Researcher: A binder at this site on an Anguilla galectin faces arginines and carboxylates interspersed with aromatic rings. How does a nanobody cover the rings while accommodating charged groups that would otherwise sit in water?

The target is: MISAEVKNMSFTPGKELWVKGVPHSNPQRFTIYVGQDDDHVAVVCDVRFNFGSSHNVIVLNSRTGGVWSEEVRDAHFSFQPGQEFEVTITFSNNRFYINLHDGHMLEFPDRLDGQSRNKIWVEGDATIHGISLR

The starting nanobody is: QLQLVESGGGLVQAGGSMRLSCAASGFISNYDMGWHRQAPGKQRELVAKIIDDGTTYDDSVKGRFTISRDNTKNTVYLQMNSLKVEDTAVYYCAAKDIFPLRKPTYWGQGTQVTVSS

Backbone model:
């Protein structure tokens, strides 16, 4: 179930996507997507509290033509159930930079060859308080 | 769009062992992967599943069957030990996207396992 969505945005180098929310009290995971549609997702940022054997890990991936690519995992985990988070996503030099509220930065390459990044949406075990393109 | 191909089935005597393989046409790390079976005259039923290396088994196979995966080979396995005649069925590999953007479950064509007494 989509918790929040912004469509028809112009996410270009020099802009910031900003997301603010609160994970639920007993979350399994929530996901931030940046892309065009269900089949073309430039960044999937999957925040896993407890999912399968994953515990407190961020998993990044991309989807092209409905096909998933190789995942990237980051063990730094600053999200807490019930505590507000802020995430900032920027794009430059063919890379996405995902800045967490505690100052840790994840980076992820653009695998979609500059396809449109006109939508951001969030699903899963978080309540979203704000999304903006700055 | 994900294609699944099972192999490794055949004829085996009761008490024997067999290993099934399911080769996927793409990366499987973002899928809930599973084995189902359909015995003659019965409905297809879940046997085992693996999601992000967390495993679940039907009670009838617990302790005898082991599901595993190799993400570098995009392959899921079902090791079947202490086989019983009741395990005779067509075994199907299934994949369900863990990001359910209205995507279907993908199914293989199945592989026959026959356990003789």
């Amino acid at each position: 179930m989509i918790s929040a969505e912004v469509k028809n945005m112009s996410f270009t180098p020099g802009k910031e996507l900003w997301v603010k929310g609160v994970p639920h009290s007993n979350p399994q995971r929530f996901t931030i997507y940046v892309g065009q549609d269900d089949d073309h997702v430039a960044v999937v940022c999957d925040v896993r509290f407890n999912f399968g054997s994953s515990h407190n890990v961020i998993v990044l991936n991309s989807r092209t033509g409905g096909v998933w690519s190789e995942e990237v995992r980051d063990a730094h985990f600053s999200f807490q159930p019930g505590q507000e988070f802020e995430v900032t996503i920027t794009f430059s030099n063919n890379r996405f930079y995902i800045n967490l509220h505690d100052g840790h930065m994840l980076e992820f390459p653009d695998r979609l060859d500059g396809q449109s990044r006109n939508k951001i949406w969030v699903e899963g075990d978080a309540t979203i308080h704000g999304i903006s393109l700055r | 769009q994900l294609q699944l191909v099972e192999s490794g089935g055949g004829l085996v005597q009761a008490g024997g062992s067999m290993r099934l393989s399911c080769a996927a046409s793409g990366f499987i790390s973002n899928y809930d992967m599973g084995w189902h079976r359909q015995a003659p005259g019965k409905q297809r039923e879940l046997v085992a599943k693996i999601i992000d290396d967390g495993t679940t088994y039907d009670d009838s196979v617990k302790g005898r069957f082991t599901i595993s995966r190799d993400n570098t080979k995009n392959t899921v396995y079902l090791q079947m030990n202490s086989l019983k005649v009741e395990d005779t069925a067509v075994y199907y590999c299934a994949a369900k996207d863990i990001f359910p953007l209205r995507k279907p479950t993908y199914w293989g064509q199945g592989t026959q396992v026959t356990v003789s007494s």

Modeller: All structures and binding outcomes here are computed, and none is measured. Numbering is sequential along each chain, not an antibody scheme. In the binder's CDR1, Asn30 and Tyr31 rest against target Trp68. In CDR2, Asp52 pairs with target Arg48 and Arg73. In CDR3, Asp97 pairs with target Arg63, and Phe99 lies across the target's strands.

Researcher: Suppose I claim that the p.Phe99Trp mutant binds better than the starting design. Do you agree?

Modeller: I disagree; it is predicted to bind far worse. Binder Phe99 fits against target Thr31, Tyr33, Val44, Asp46 and Trp68. With tryptophan, the nanobody cannot be placed reliably. The larger ring may not fit the same space, but that is an inference.

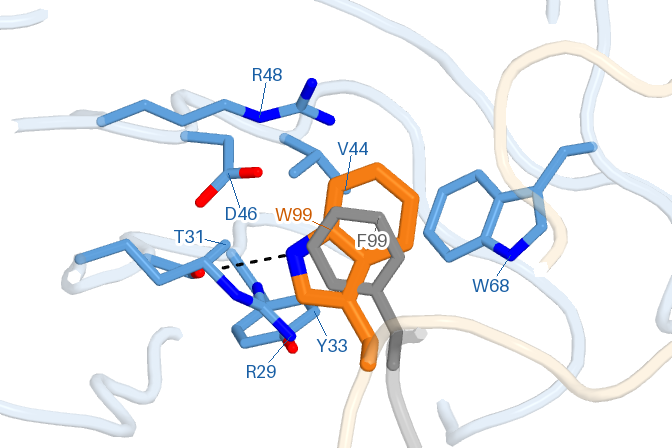
The p.Phe99Trp change, old side chain gray and new orange, with target Arg29, Thr31, Tyr33, Val44, Asp46, Arg48 and Trp68 in blue. The close-ups each come from a single predicted structure, whose polar contacts are dashed; only those that persist from model to model count as bonds in the text.

Researcher: Describe what p.Ile98Glu does to predicted affinity.

Modeller: Predicted affinity falls. Binder Ile98 touches target Phe51 and hydrogen-bonds through its backbone to target Arg29. Glutamate keeps both and adds a salt bridge to target Arg48, while binder Asn30 and Tyr31 gain hydrogen bonds. These gains don't explain the decline; perhaps stripping water from the carboxylate costs more than they repay.

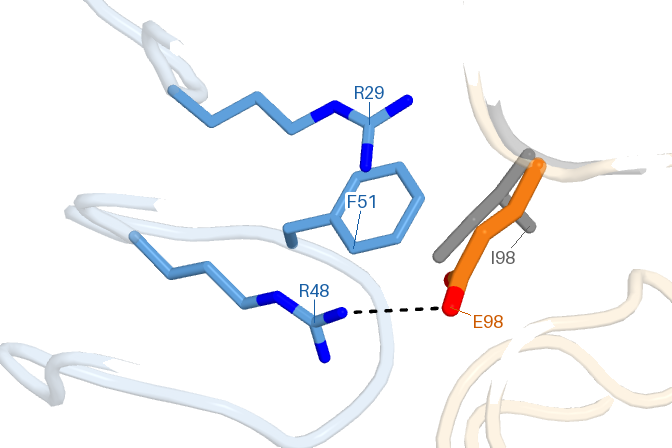
The p.Ile98Glu change with target Arg29, Arg48 and Phe51.

Researcher: True or false: p.Asp52Asn/p.Leu101Phe makes the nanobody a weaker binder.

Modeller: True, it is predicted to be far weaker, and no dependable complex emerges. Binder Asp52 bridges target Arg48 and Arg73 and hydrogen-bonds to target Ser53 and Ser54, whereas binder Leu101 has no consistent contact. Losing the charge is a plausible cause, but the changes are not separated here.

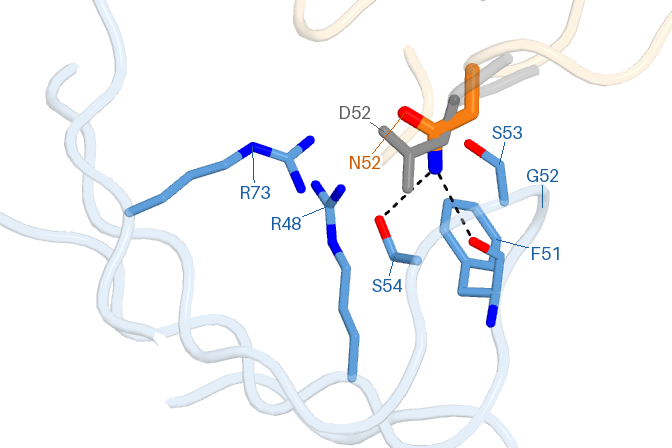
The p.Asp52Asn change with target Arg48, Phe51, Gly52, Ser53, Ser54 and Arg73.

Researcher: Does p.Asn30Met weaken or strengthen the association?

Modeller: It strengthens the predicted association. Binder Asn30 leans on target Trp68, while methionine also reaches target Val59 and Asn61. A longer, nonpolar side chain probably covers this patch better. Although binder Asp52 loses its hydrogen bond to the backbone of target Ser54, this mutant becomes the current lead.

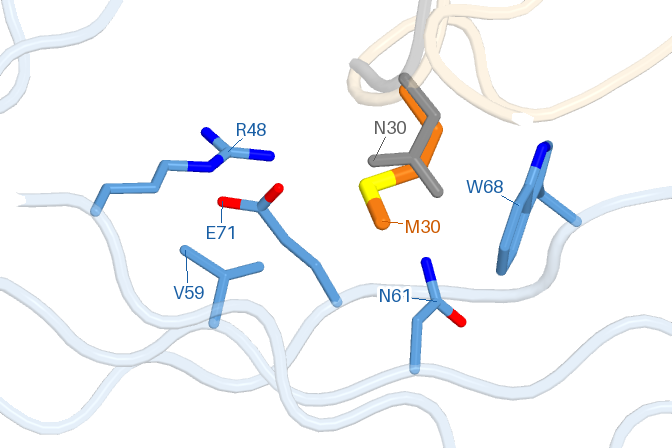
The p.Asn30Met change with target Arg48, Val59, Asn61, Trp68 and Glu71.

Researcher: With binder Met30 in place, would p.Phe99Trp bind less well than the current lead?

Modeller: Yes, less well, by prediction. The tryptophan keeps target Thr31 and Tyr33, hydrogen-bonding to the former, but trades Val44, Asp46 and Trp68 for target Arg29, Glu123 and Gly124. It seems too bulky to sit where phenylalanine does.

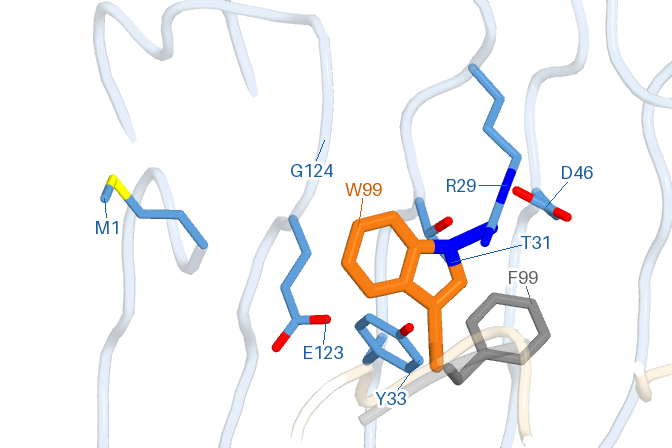
The p.Phe99Trp change with target Met1, Arg29, Thr31, Tyr33, Asp46, Glu123 and Gly124.

Researcher: My claim is that p.Ser29Asp improves on the current lead. Agree or disagree?

Modeller: Disagree; modelled binding is far worse. Binder Ser29 hydrogen-bonds to target Glu71 in the current lead. Aspartate still touches that glutamate but loses the bond and brings negative charges together, so repulsion is the likely penalty.

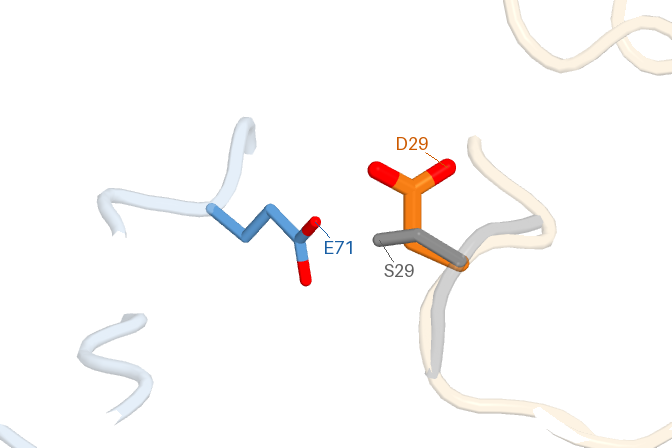
The p.Ser29Asp change with target Glu71.

Researcher: How does predicted affinity respond to p.Asp97Met?

Modeller: Predicted affinity falls steeply. Binder Asp97 forms a salt bridge with target Arg63, and both touches and hydrogen-bonds to target Trp68. The mutant has no trustworthy bound arrangement, presumably because methionine cannot replace those polar interactions.

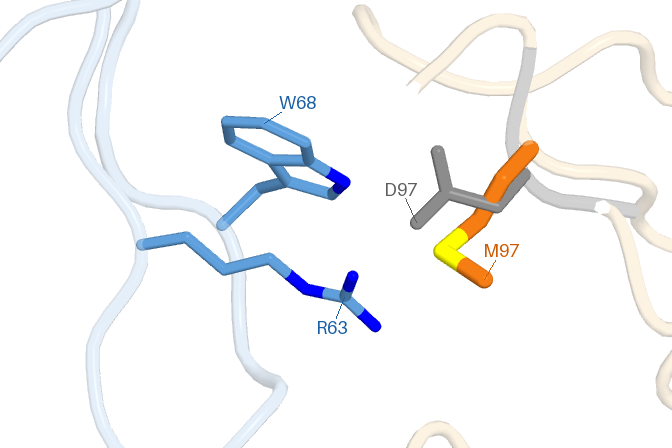
The p.Asp97Met change with target Arg63 and Trp68.

Researcher: True or false: p.Ser29Gly weakens binding.

Modeller: True, computed binding becomes weaker. Without the serine hydroxyl, the binder loses its hydrogen bond to target Glu71, and glycine only grazes that residue. No charge is introduced, which suggests that the bond itself is useful, though extra loop flexibility could also matter.

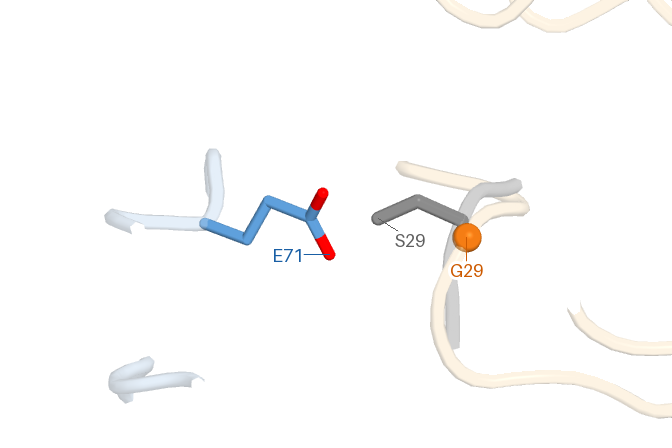
The p.Ser29Gly change with target Glu71.

Researcher: Does p.Ile98Tyr strengthen or weaken the association?

Modeller: It weakens it in the prediction. Tyrosine retains isoleucine's backbone bond to target Arg29 and its contact with target Phe51, adding packing against that arginine and a hydrogen bond to target Arg48. The contacts leave the loss unexplained, but as with glutamate, a polar group reaching this arginine brings no net benefit.

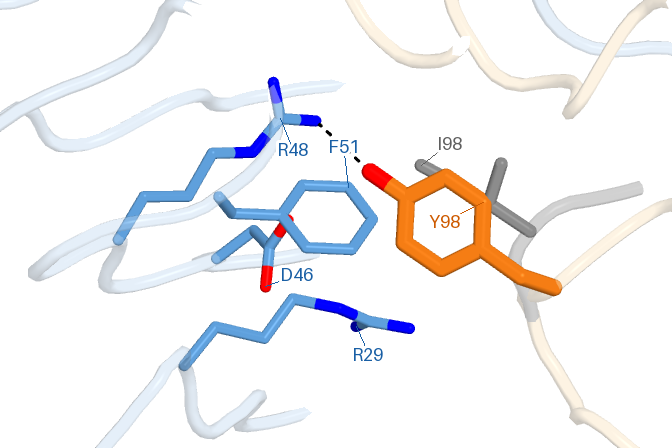
The p.Ile98Tyr change with target Arg29, Asp46, Arg48 and Phe51.

Researcher: Would p.Asp52Gln bind less well than the current lead?

Modeller: Yes, it is expected to bind far less well. Glutamine touches target Phe51 and Gly52 and keeps the backbone-to-backbone bond with target Ser53. However, the salt bridges to target Arg48 and Arg73 disappear, as does the hydrogen bond to target Ser54, and binder Ile51 comes off target Phe51. A short, charged side chain appears to hold this region together.

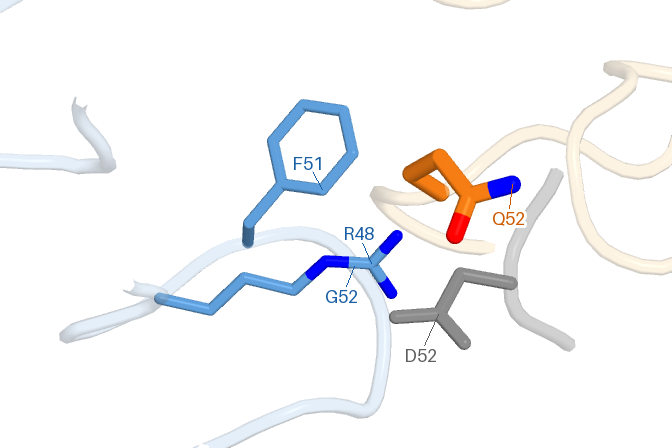
The p.Asp52Gln change, with the old binder laid onto the new pose, beside target Arg48, Phe51 and Gly52.

Researcher: Consider the claim that p.Asp97Trp binds better than the current lead. Do you agree?

Modeller: No, predicted binding is far worse. The carboxylate that engages target Arg63 and Trp68 is gone, and the nanobody's placement becomes uncertain. Neither flexible methionine nor a large aromatic ring seems able to stand in for it.

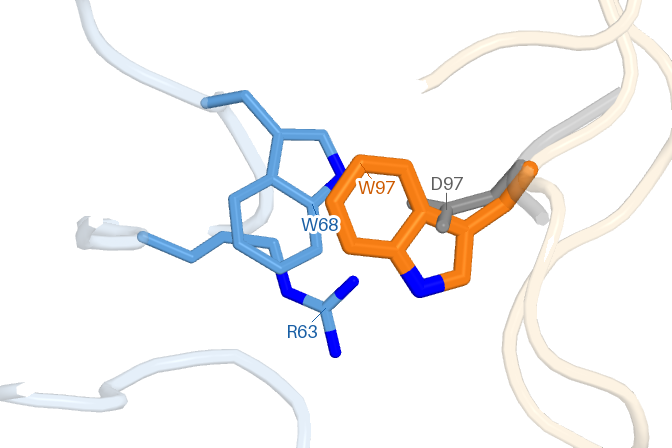
The p.Asp97Trp change, with the mutant laid onto the earlier design's pose, beside target Arg63 and Trp68.

Researcher: Describe the effect of p.Ser29Thr/p.Gly54Ser on predicted affinity.

Modeller: Predicted affinity rises, and both changes join Met30 in the current lead. Binder Thr29 preserves the hydrogen bond to target Glu71. Binder Ser54 settles against target Gly52, which glycine hardly reaches, and binder Asp52 and Asp53 gain hydrogen bonds to the same target loop. CDR2 may be better seated, but neither change can take the credit alone.

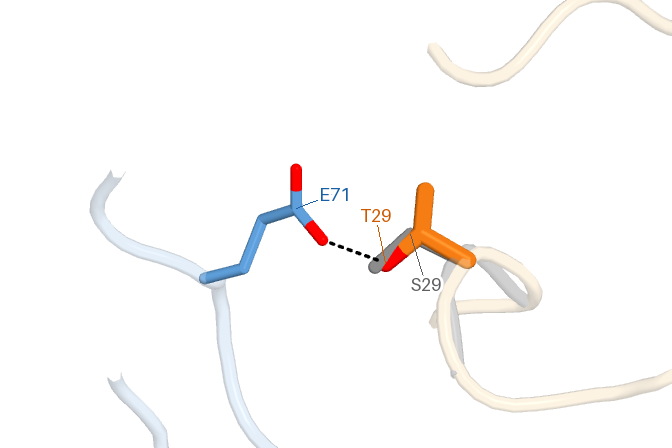
The p.Ser29Thr change with target Glu71.

Researcher: True or false: p.Phe99Ile makes a weaker binder.

Modeller: False, it is predicted to bind more strongly and becomes the current lead. Isoleucine keeps target Thr31, Asp46 and Trp68 but gives up Tyr33, Val44 and a backbone hydrogen bond to target Arg63. Meanwhile, binder Arg102 gains a salt bridge to target Glu123. The smaller side chain may let CDR3 settle more favorably despite touching less itself.

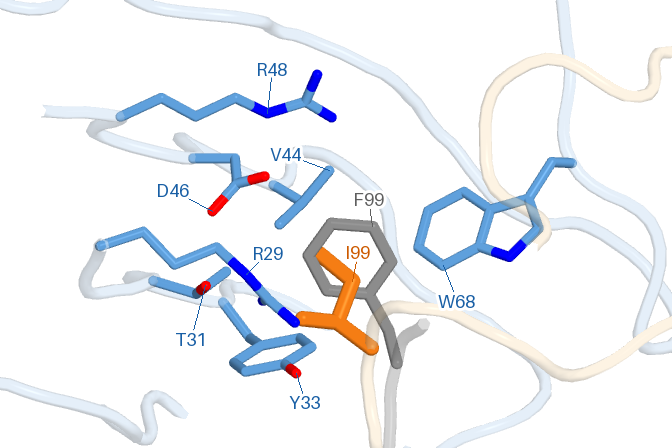
The p.Phe99Ile change with target Arg29, Thr31, Tyr33, Val44, Asp46, Arg48 and Trp68.

Researcher: Does p.Ile51Met/p.Ser54His weaken or strengthen the association?

Modeller: Neither; predicted binding is about the same, so the current lead stays. Methionine meets target Phe51 as isoleucine does. Histidine keeps serine's contact with target Gly52 and adds a backbone hydrogen bond to target Ser53. Both positions may be tolerant, unless opposing effects cancel.

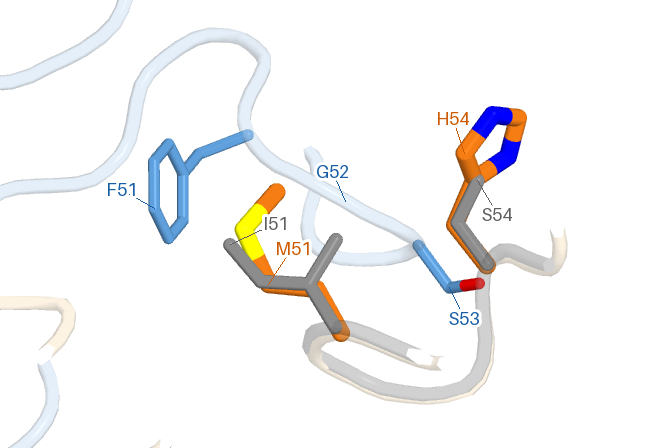
The p.Ile51Met/p.Ser54His changes with target Phe51, Gly52 and Ser53.

Researcher: Would p.Thr29Asp/p.Met30Asn bind less well than the current lead?

Modeller: Yes, far less well in the prediction, with no reliable complex to inspect. The binder gives up the hydroxyl that bonds to target Glu71 and the methionine against target Trp68. The result fits the earlier single changes at these positions, though each one's share is unknown.

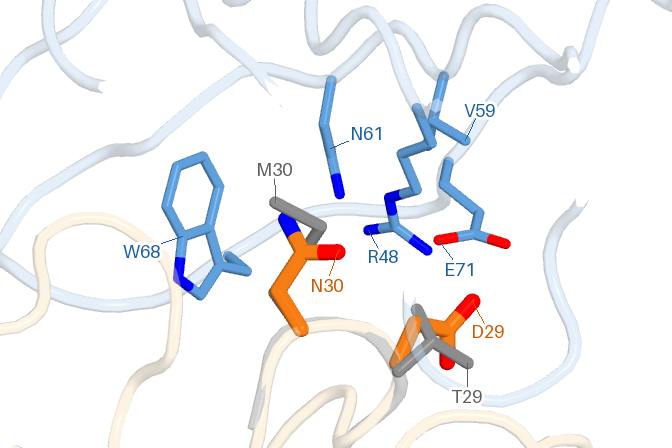
The p.Thr29Asp/p.Met30Asn changes with target Arg48, Val59, Asn61, Trp68 and Glu71.

Researcher: Which design comes out best overall?

Modeller: The one carrying p.Ser29Thr/p.Asn30Met/p.Gly54Ser/p.Phe99Ile. It is predicted to bind far better than the start, with a confidently modelled interface.

Its sequence is: QLQLVESGGGLVQAGGSMRLSCAASGFITMYDMGWHRQAPGKQRELVAKIIDDSTTYDDSVKGRFTISRDNTKNTVYLQMNSLKVEDTAVYYCAAKDIIPLRKPTYWGQGTQVTVSS

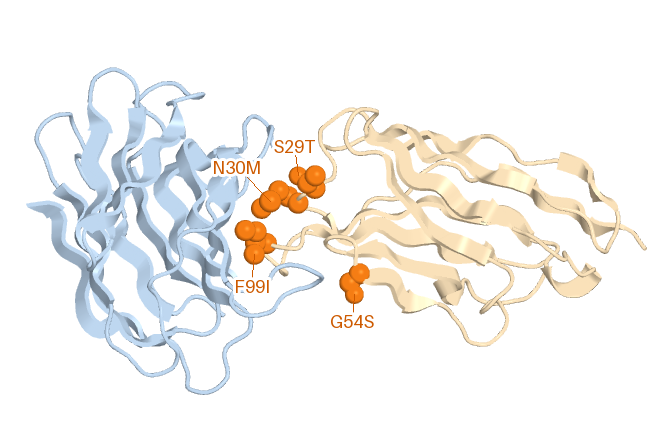
The whole final complex, target pale blue and binder pale orange, with side chains that differ from the start as orange spheres.

Researcher: What does this target want from a binder?

Modeller: The predictions favor aspartates at binder positions 52 and 97, the first facing target Arg48 and Arg73, the second target Arg63 and Trp68. Around them, they favor moderately sized nonpolar side chains: binder Met30 and Ile99 join Tyr31 against target Trp68, and binder Ile51 and Ile98 meet target Phe51. Binder position 29 does best with a small hydroxyl side chain for target Glu71.

They disfavor replacing either aspartate with a neutral residue, an acid or glycine at binder position 29, tryptophan at 99, and glutamate or tyrosine at 98. An added salt bridge or hydrogen bond does not by itself raise predicted affinity here; the side chain's size and polarity also have to suit its surroundings.